Nanobody design against FliT

The target is the flagellar protein FliT from Comamonadaceae, possibly a single domain of it.

Target sequence: MEFLVAAALERYQASWDQLIDSWFDRERFRTVNAELDEIRKLAAALPQLSVDMVEVIMRHAQLLHALVRTAGSRHAAQVIALRDKHLTAINAIRGKCTRLLAASH

Starting nanobody, numbered sequentially along the chain: QVQLQESGGGLVQPGGSLRLSCAASGSTFAISGMGWYRQPPGKQREWVATIVSSGRTYYADSVKGRFAISRDNAKNTVYLQMNDLKPEDTAVYYCNAATDYEESWGQGTQVTVSS

In silico complex, binder last:
Amino acid sequence: MEFLVAAALERYQASWDQLIDSWFDRERFRTVNAELDEIRKLAAALPQLSVDMVEVIMRHAQLLHALVRTAGSRHAAQVIALRDKHLTAINAIRGKCTRLLAASH
Amino acid sequence: QVQLQESGGGLVQPGGSLRLSCAASGSTFAISGMGWYRQPPGKQREWVATIVSSGRTYYADSVKGRFAISRDNAKNTVYLQMNDLKPEDTAVYYCNAATDYEESWGQGTQVTVSS
């Protein structure tokens, strides 16, 4: 389960990079939302991730709103700062998945 | 409700150095990123550098290796150290600060690189 969450996070992170690089692309927008939902469903089996998952969901929404407000200005300070918070939240889950896997073996 | 005060602009020779400062006041706890933009004469405003609350820094390709952004958290101040300045670095430099919901801008400070 932890490995599946980590793999889904990698796809999600790559899809976000693509969406920002090609703002606005309807297909990439749908892809990041679908991948977030996949991660949410997988992480539901791991209660240790629940707080971190709330953070990822919040930063995902905030980043989308900032890109709308800035018309896709990837270098706007607000966008850069929210991308950093979003990445930090993703890495918190990745780190917990690694620790949980280590503890079970 | 973030207010920004810029300083440190001026006239400098090519190859010279200059340090810009931007002091933030008001609701500074909410700031998640601060950065610098510049507007060269007759051109659109362009991004220069950003520092985020985690301490990570980001630079435009045109300034990498020459400019360094840093932050003094005790003073709520961001600095832009500009080294090896070139005539094309001539611009009005604007500080900005971002929260999760909005951005604030300084008044701008003139940097002129001329022989």
């Amino acid at each position: 389960m932890e490995f599946l969450v980590a793999a889904a996070l990698e796809r999600y992170q790559a899809s976000w990079d693509q969406l920002i690089d090609s703002w606005f692309d309807r297909e990439r927008f749908r892809t990041v939302n679908a991948e977030l939902d996949e991660i949410r469903k997988l992480a539901a089996a791991l209660p240790q991730l629940s707080v971190d998952m709330v953070e990822v969901i919040m930063r995902h929404a905030q980043l989308l709103h900032a890109l709308v407000r800035t018309a896709g200005s990837r270098h706007a300070a607000q966008v850069i700062a929210l991308r950093d918070k979003h990445l930090t939240a993703i890495n918190a889950i990745r780190g917990k998945c690694t620790r949980l896997l280590a503890a079970s073996h | 409700q973030v207010q920004l005060q810029e300083s440190g602009g001026g006239l400098v020779q090519p190859g010279g150095s200059l340090r810009l400062s931007c002091a933030a006041s008001g609701s500074t706890f909410a700031i998640s990123g601060m950065g610098w933009y510049r507007q060269p004469p007759g051109k659109q405003r362009e991004w220069v550098a950003t520092i985020v609350s985690s301490g990570r820094t980001y630079y435009a390709d045109s300034v990498k290796g020459r400019f360094a952004i840093s932050r003094d958290n005790a003073k709520n101040t961001v600095y832009l150290q500009m080294n090896d300045l070139k005539p094309e670095d001539t611009a009005v430099y604007y500080c900005n600060a971002a929260t999760d919901y909005e951005e604030s801008w300084g008044q701008g400070t003139q940097v002129t690189v001329s022989s």

All structures here are models, and the effects on binding are estimated from them without any experimental test.

Round 1 makes the swaps Y58K/E103I, and the nanobody is predicted to bind better than the starting design. In CDR2, Lys58 still rests against the target's Ile80 but lacks the tyrosine's hydrogen bond to Asp84. In CDR3, Ile103 gives up the glutamate's hydrogen bonds to the target backbone at Ala77 and Gln78, and lies against Arg69 and Gln78, whose side-chain carbons may suit a nonpolar neighbor. Meanwhile the binder's Thr50 takes over from Tyr37 in hydrogen bonding to the target's His75 backbone. Neither swap can be credited alone, and the pair becomes the reference.

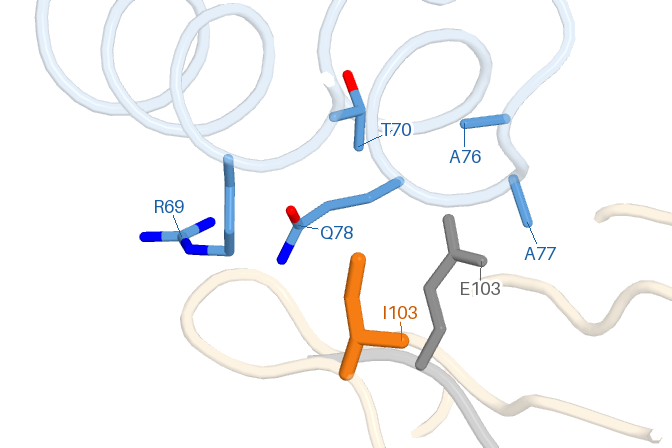
E103I, with the old side chain in gray, the new one in orange, and target residues including Arg69 and Gln78 in blue. Each close-up shows one of several predicted models, with close polar atoms joined by dashes; the text goes by what most predictions agree on, which may be fewer bonds.

Round 2 tries G33E/E102G, which is predicted to bind far worse. In the reference, Gly33 of CDR1 only grazes the target's Ala77, and Glu102 of CDR3 grazes Gln78. The variant cannot be placed reliably on the target. A glutamate may not fit where glycine was, or the new glycine may loosen CDR3.

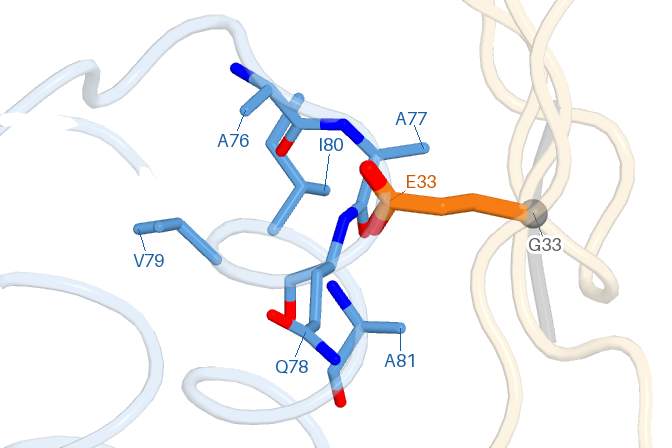
G33E overlaid on the reference pose, near the target's Ala77 and Gln78.

With V52T/I103D in round 3, predicted binding is worse. The binder's Thr52, similar in shape to valine, keeps the contacts with the target's Ile80 and Ala81. Asp103 loses Gln78 and hardly reaches Arg69. That lost packing is a plausible cause, though the added polarity at 52 may also contribute.

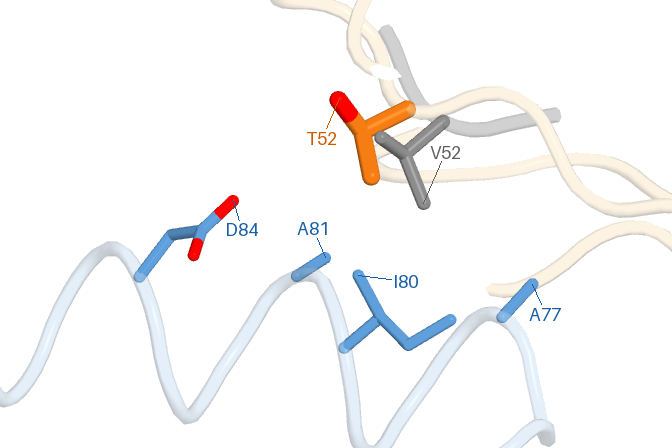
V52T beside the target's Ile80 and Ala81.

Round 4 tests I103F, and the result is predicted to bind far worse. The isoleucine's fit against the target's Arg69 and Gln78 gives way to an uncertain binding mode. Both side chains are hydrophobic, so the size and rigid shape of the ring are the likelier problem.

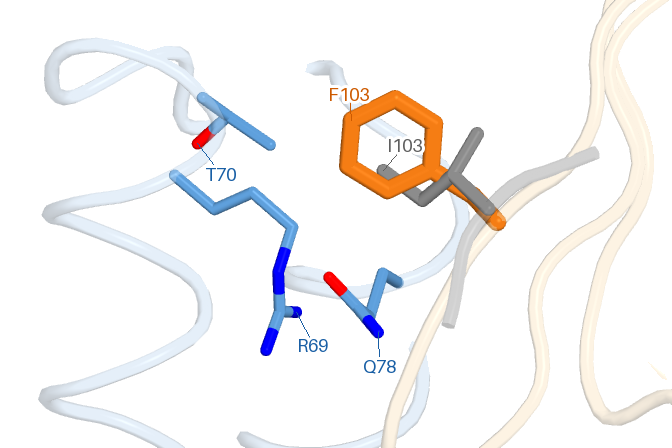
I103F with the target's Arg69, Thr70 and Gln78.

T50I, in round 5, is predicted to bind far worse. The new CDR2 isoleucine still touches the target's Ala77 and Ile80, but it has no hydroxyl to bond with the His75 backbone. The binder's Ala98 also loses contact with Ala77. This spot appears to favor a small polar side chain over extra hydrophobic bulk.

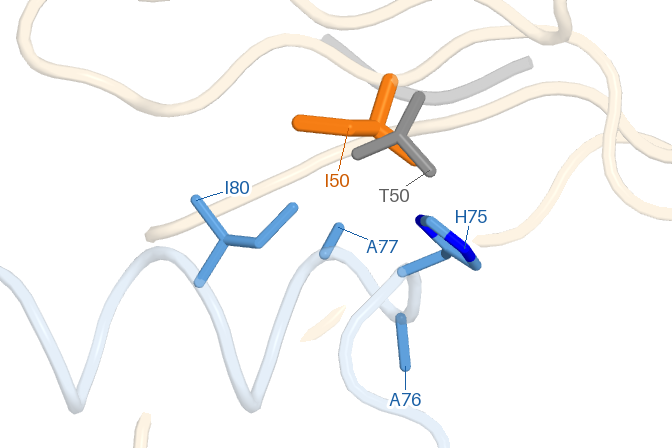
T50I next to the target's His75, Ala77 and Ile80.

Round 6 combines S32I/D100S, and predicted binding is far worse. Ser32 in CDR1 only brushes the target's Ala81 and Lys85, whereas Asp100 in CDR3 forms salt bridges with Arg59 and Lys85 and sits against Leu82. The variant has no dependable pose. Removing the charge between these basic residues is the obvious suspect, but the bulkier residue at 32 cannot be ruled out.

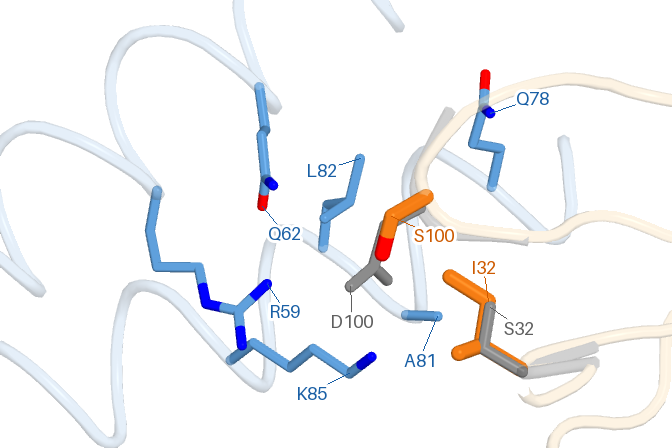
S32I/D100S overlaid on the reference pose, with the target's Arg59, Ala81, Leu82 and Lys85.

In round 7, A98I gives a design predicted to bind far worse. The CDR3 alanine nestles against the target's Ala77 and Gln78, and with isoleucine the model no longer settles on a placement. There is probably little room here for more than a methyl group.

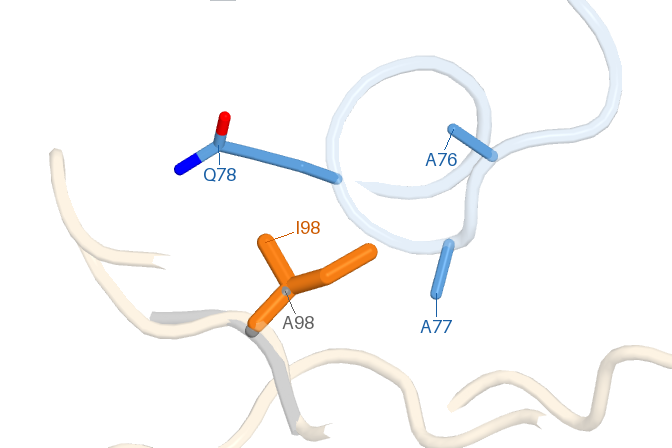
A98I overlaid on the reference pose, by the target's Ala76, Ala77 and Gln78.

Round 8 brings S54K, which is predicted to bind about as well as the reference. Ser54 of CDR2 has only a marginal contact with the target's Asp84. A lysine could in principle pair with that acid, but it makes no lasting contact with the target. The reference keeps its serine.

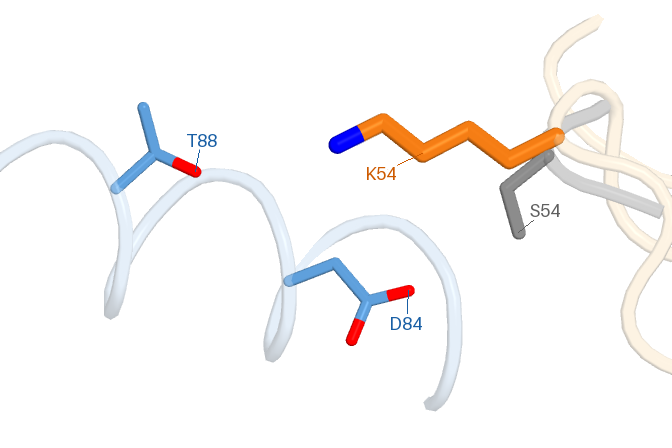
S54K near the target's Asp84 and Thr88.

The swap in round 9 is V52N, predicted to bind far worse. Valine covers the target's nonpolar Ile80 and Ala81, while the asparagine variant finds no convincing pose. An amide is probably a poor partner for this patch. Threonine held these contacts in round 3, perhaps because it keeps valine's branched shape and a methyl group.

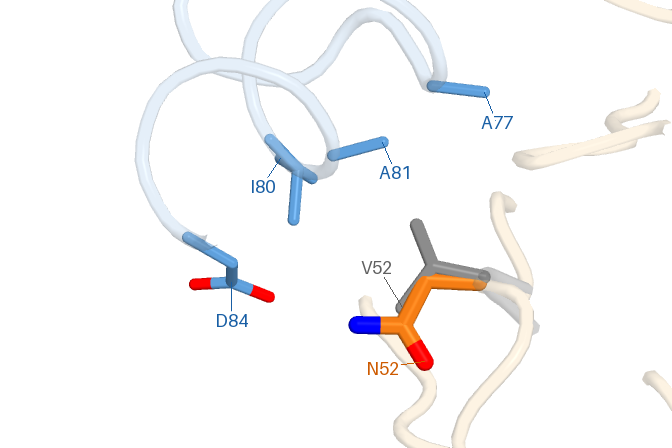
V52N overlaid on the reference pose, beside the target's Ile80, Ala81 and Asp84.

For R56F/D100K in round 10, the prediction is far worse binding. The swaps remove the salt bridge from Arg56 in CDR2 to the target's Asp84, along with those from Asp100 to Arg59 and Lys85, and the modeled complex becomes unreliable. Lys100 would also put a positive charge among positive target residues. How much each swap costs is unknown.

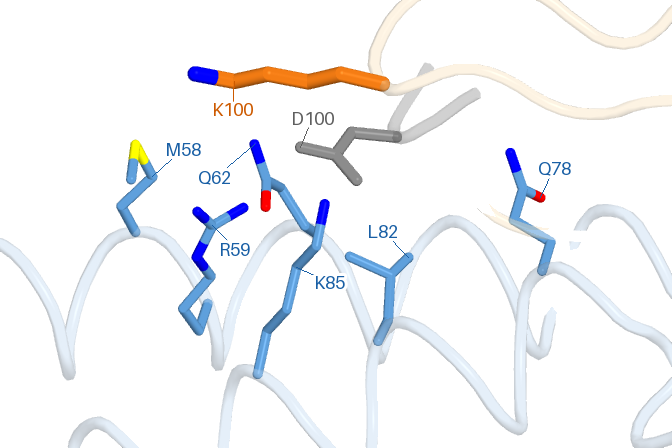
D100K overlaid on the reference pose, among the target's Arg59, Gln62, Leu82 and Lys85.

Round 11 makes D100Q alone, and it is predicted to bind far worse. Glutamine can form hydrogen bonds but cannot replace the salt bridges to the target's Arg59 and Lys85, and no trustworthy pose emerges. A change at 100 is therefore enough to upset the model. Since serine and lysine also lack the negative charge, that charge seems the likely requirement.

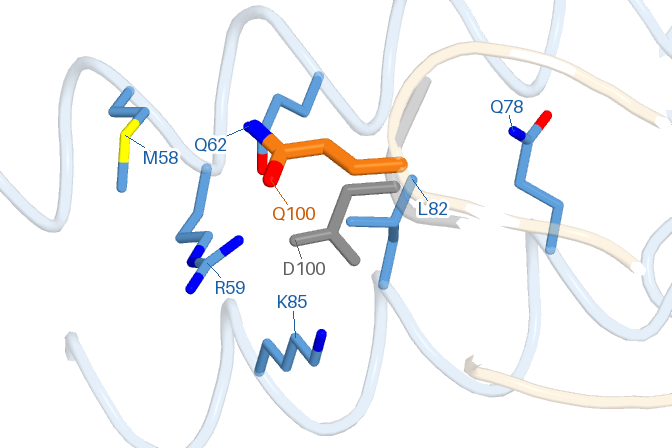
D100Q overlaid on the reference pose, with the target's Arg59, Leu82 and Lys85.

Round 12 pairs V52L/R56H, a variant predicted to bind far worse. Its position on the target is unresolved. Leucine reaches farther than valine and may crowd the target's Ile80 and Ala81, while histidine, shorter than arginine and mostly neutral, is unlikely to keep the salt bridge to Asp84. Either could be responsible.

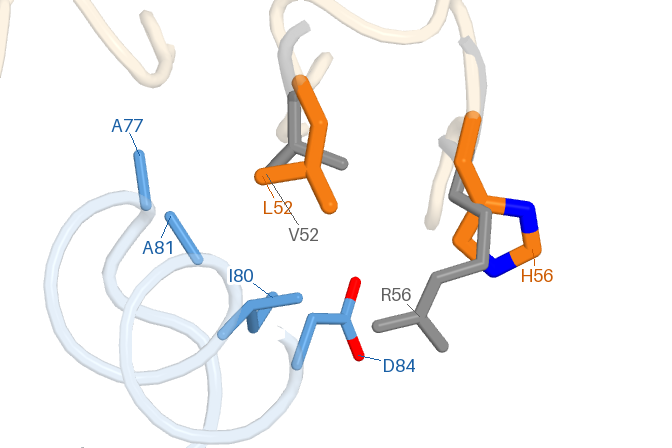
V52L/R56H with the target's Ile80, Ala81 and Asp84.

E102Q/I103D, in round 13, is predicted to bind worse. The binder's Gln102 only skims the target's Arg69 and Gln78. Asp103 now forms a salt bridge with Arg69, but the isoleucine's packing against Arg69 and Gln78 is gone. Together with round 3, this suggests that a compact nonpolar residue serves better than an acid at 103, although the aspartate is never tested alone.

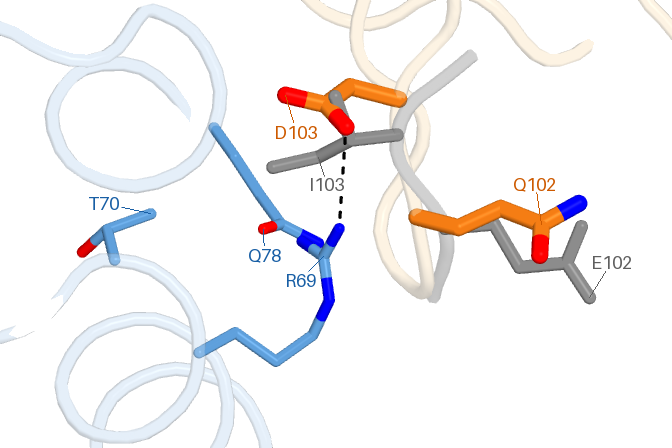
E102Q/I103D beside the target's Arg69, Thr70 and Gln78.

Round 14 tries A98Q, and predicted binding is far worse. The alanine's close fit against the target's Ala77 and Gln78 is replaced by no clear binding mode. Polar glutamine and nonpolar isoleucine fare alike here, which points to size as the limit.

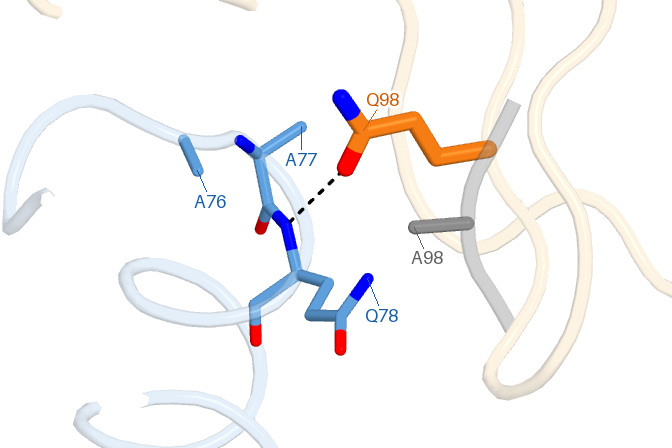
A98Q next to the target's Ala76, Ala77 and Gln78.

With A30S in round 15, the nanobody is predicted to bind better. Neither alanine nor serine at this CDR1 position makes steady contact with the target. Elsewhere, the binder's Glu102 gains a backbone hydrogen bond to the target's Gln78. The effect may be an indirect one on loop conformation, but the contacts do not show how it arises. A30S joins the reference.

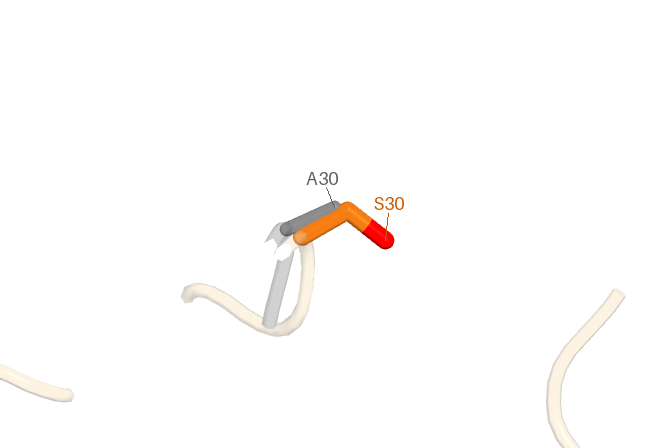
A30S, with no target residue close enough to be drawn.

Round 16 makes F29S, and predicted binding is essentially unchanged. This CDR1 position stays clear of the target with either side chain, so removing the ring costs no contact. The reference retains Phe29.

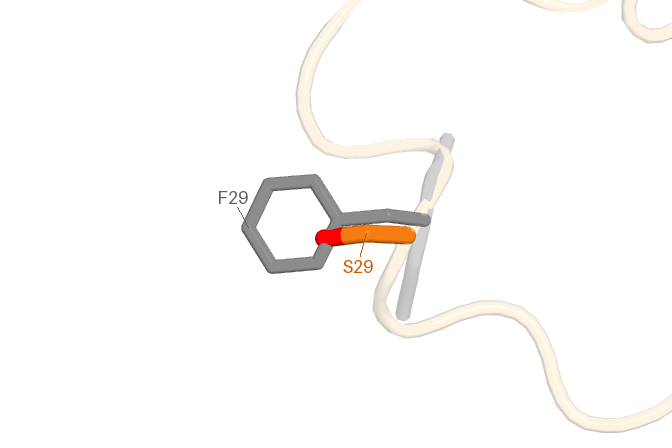
F29S, with no target residue within drawing range.

The best design overall carries A30S/Y58K/E103I. It is predicted to bind far better than the starting nanobody, with moderate confidence in the modeled interface.

Final sequence: QVQLQESGGGLVQPGGSLRLSCAASGSTFSISGMGWYRQPPGKQREWVATIVSSGRTKYADSVKGRFAISRDNAKNTVYLQMNDLKPEDTAVYYCNAATDYEISWGQGTQVTVSS

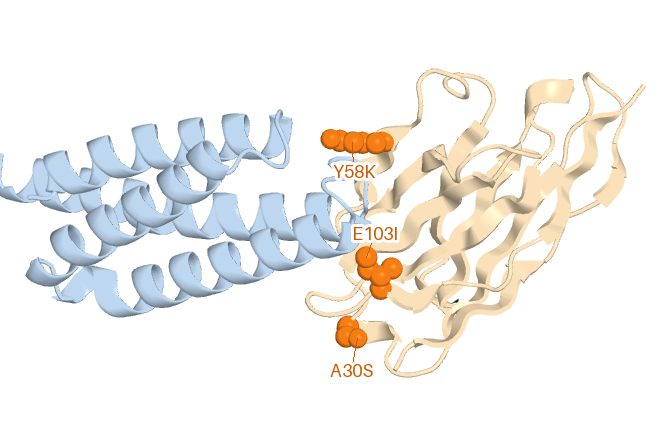
The final complex, with the target in pale blue, the binder in pale orange, and side chains that differ from the start as orange spheres.

The predictions favor a binder whose CDR2 and CDR3 carry the interface, with matching charges at either side. Asp100 should stay acidic for the target's Arg59 and Lys85. Arg56 is worth keeping for the target's Asp84, though it is only ever changed alongside another residue. Between them, the patch around the target's Ala77, Gln78, Ile80 and Ala81 favors small side chains: alanine at binder position 98, valine at 52, and threonine at 50, whose hydroxyl reaches the His75 backbone.

At binder position 103, the models favor medium-sized isoleucine against the target's Arg69 and Gln78. Lys58 and Ser30 also belong to the favored design, although the lysine's own contribution is unknown and the serine seems to act indirectly. Positions 29 and 54 tolerate the swaps tried without a predicted gain. The changes to avoid are loss of the negative charge at 100, added bulk at 98, isoleucine at 50, asparagine at 52, and an aromatic ring or probably an aspartate at 103.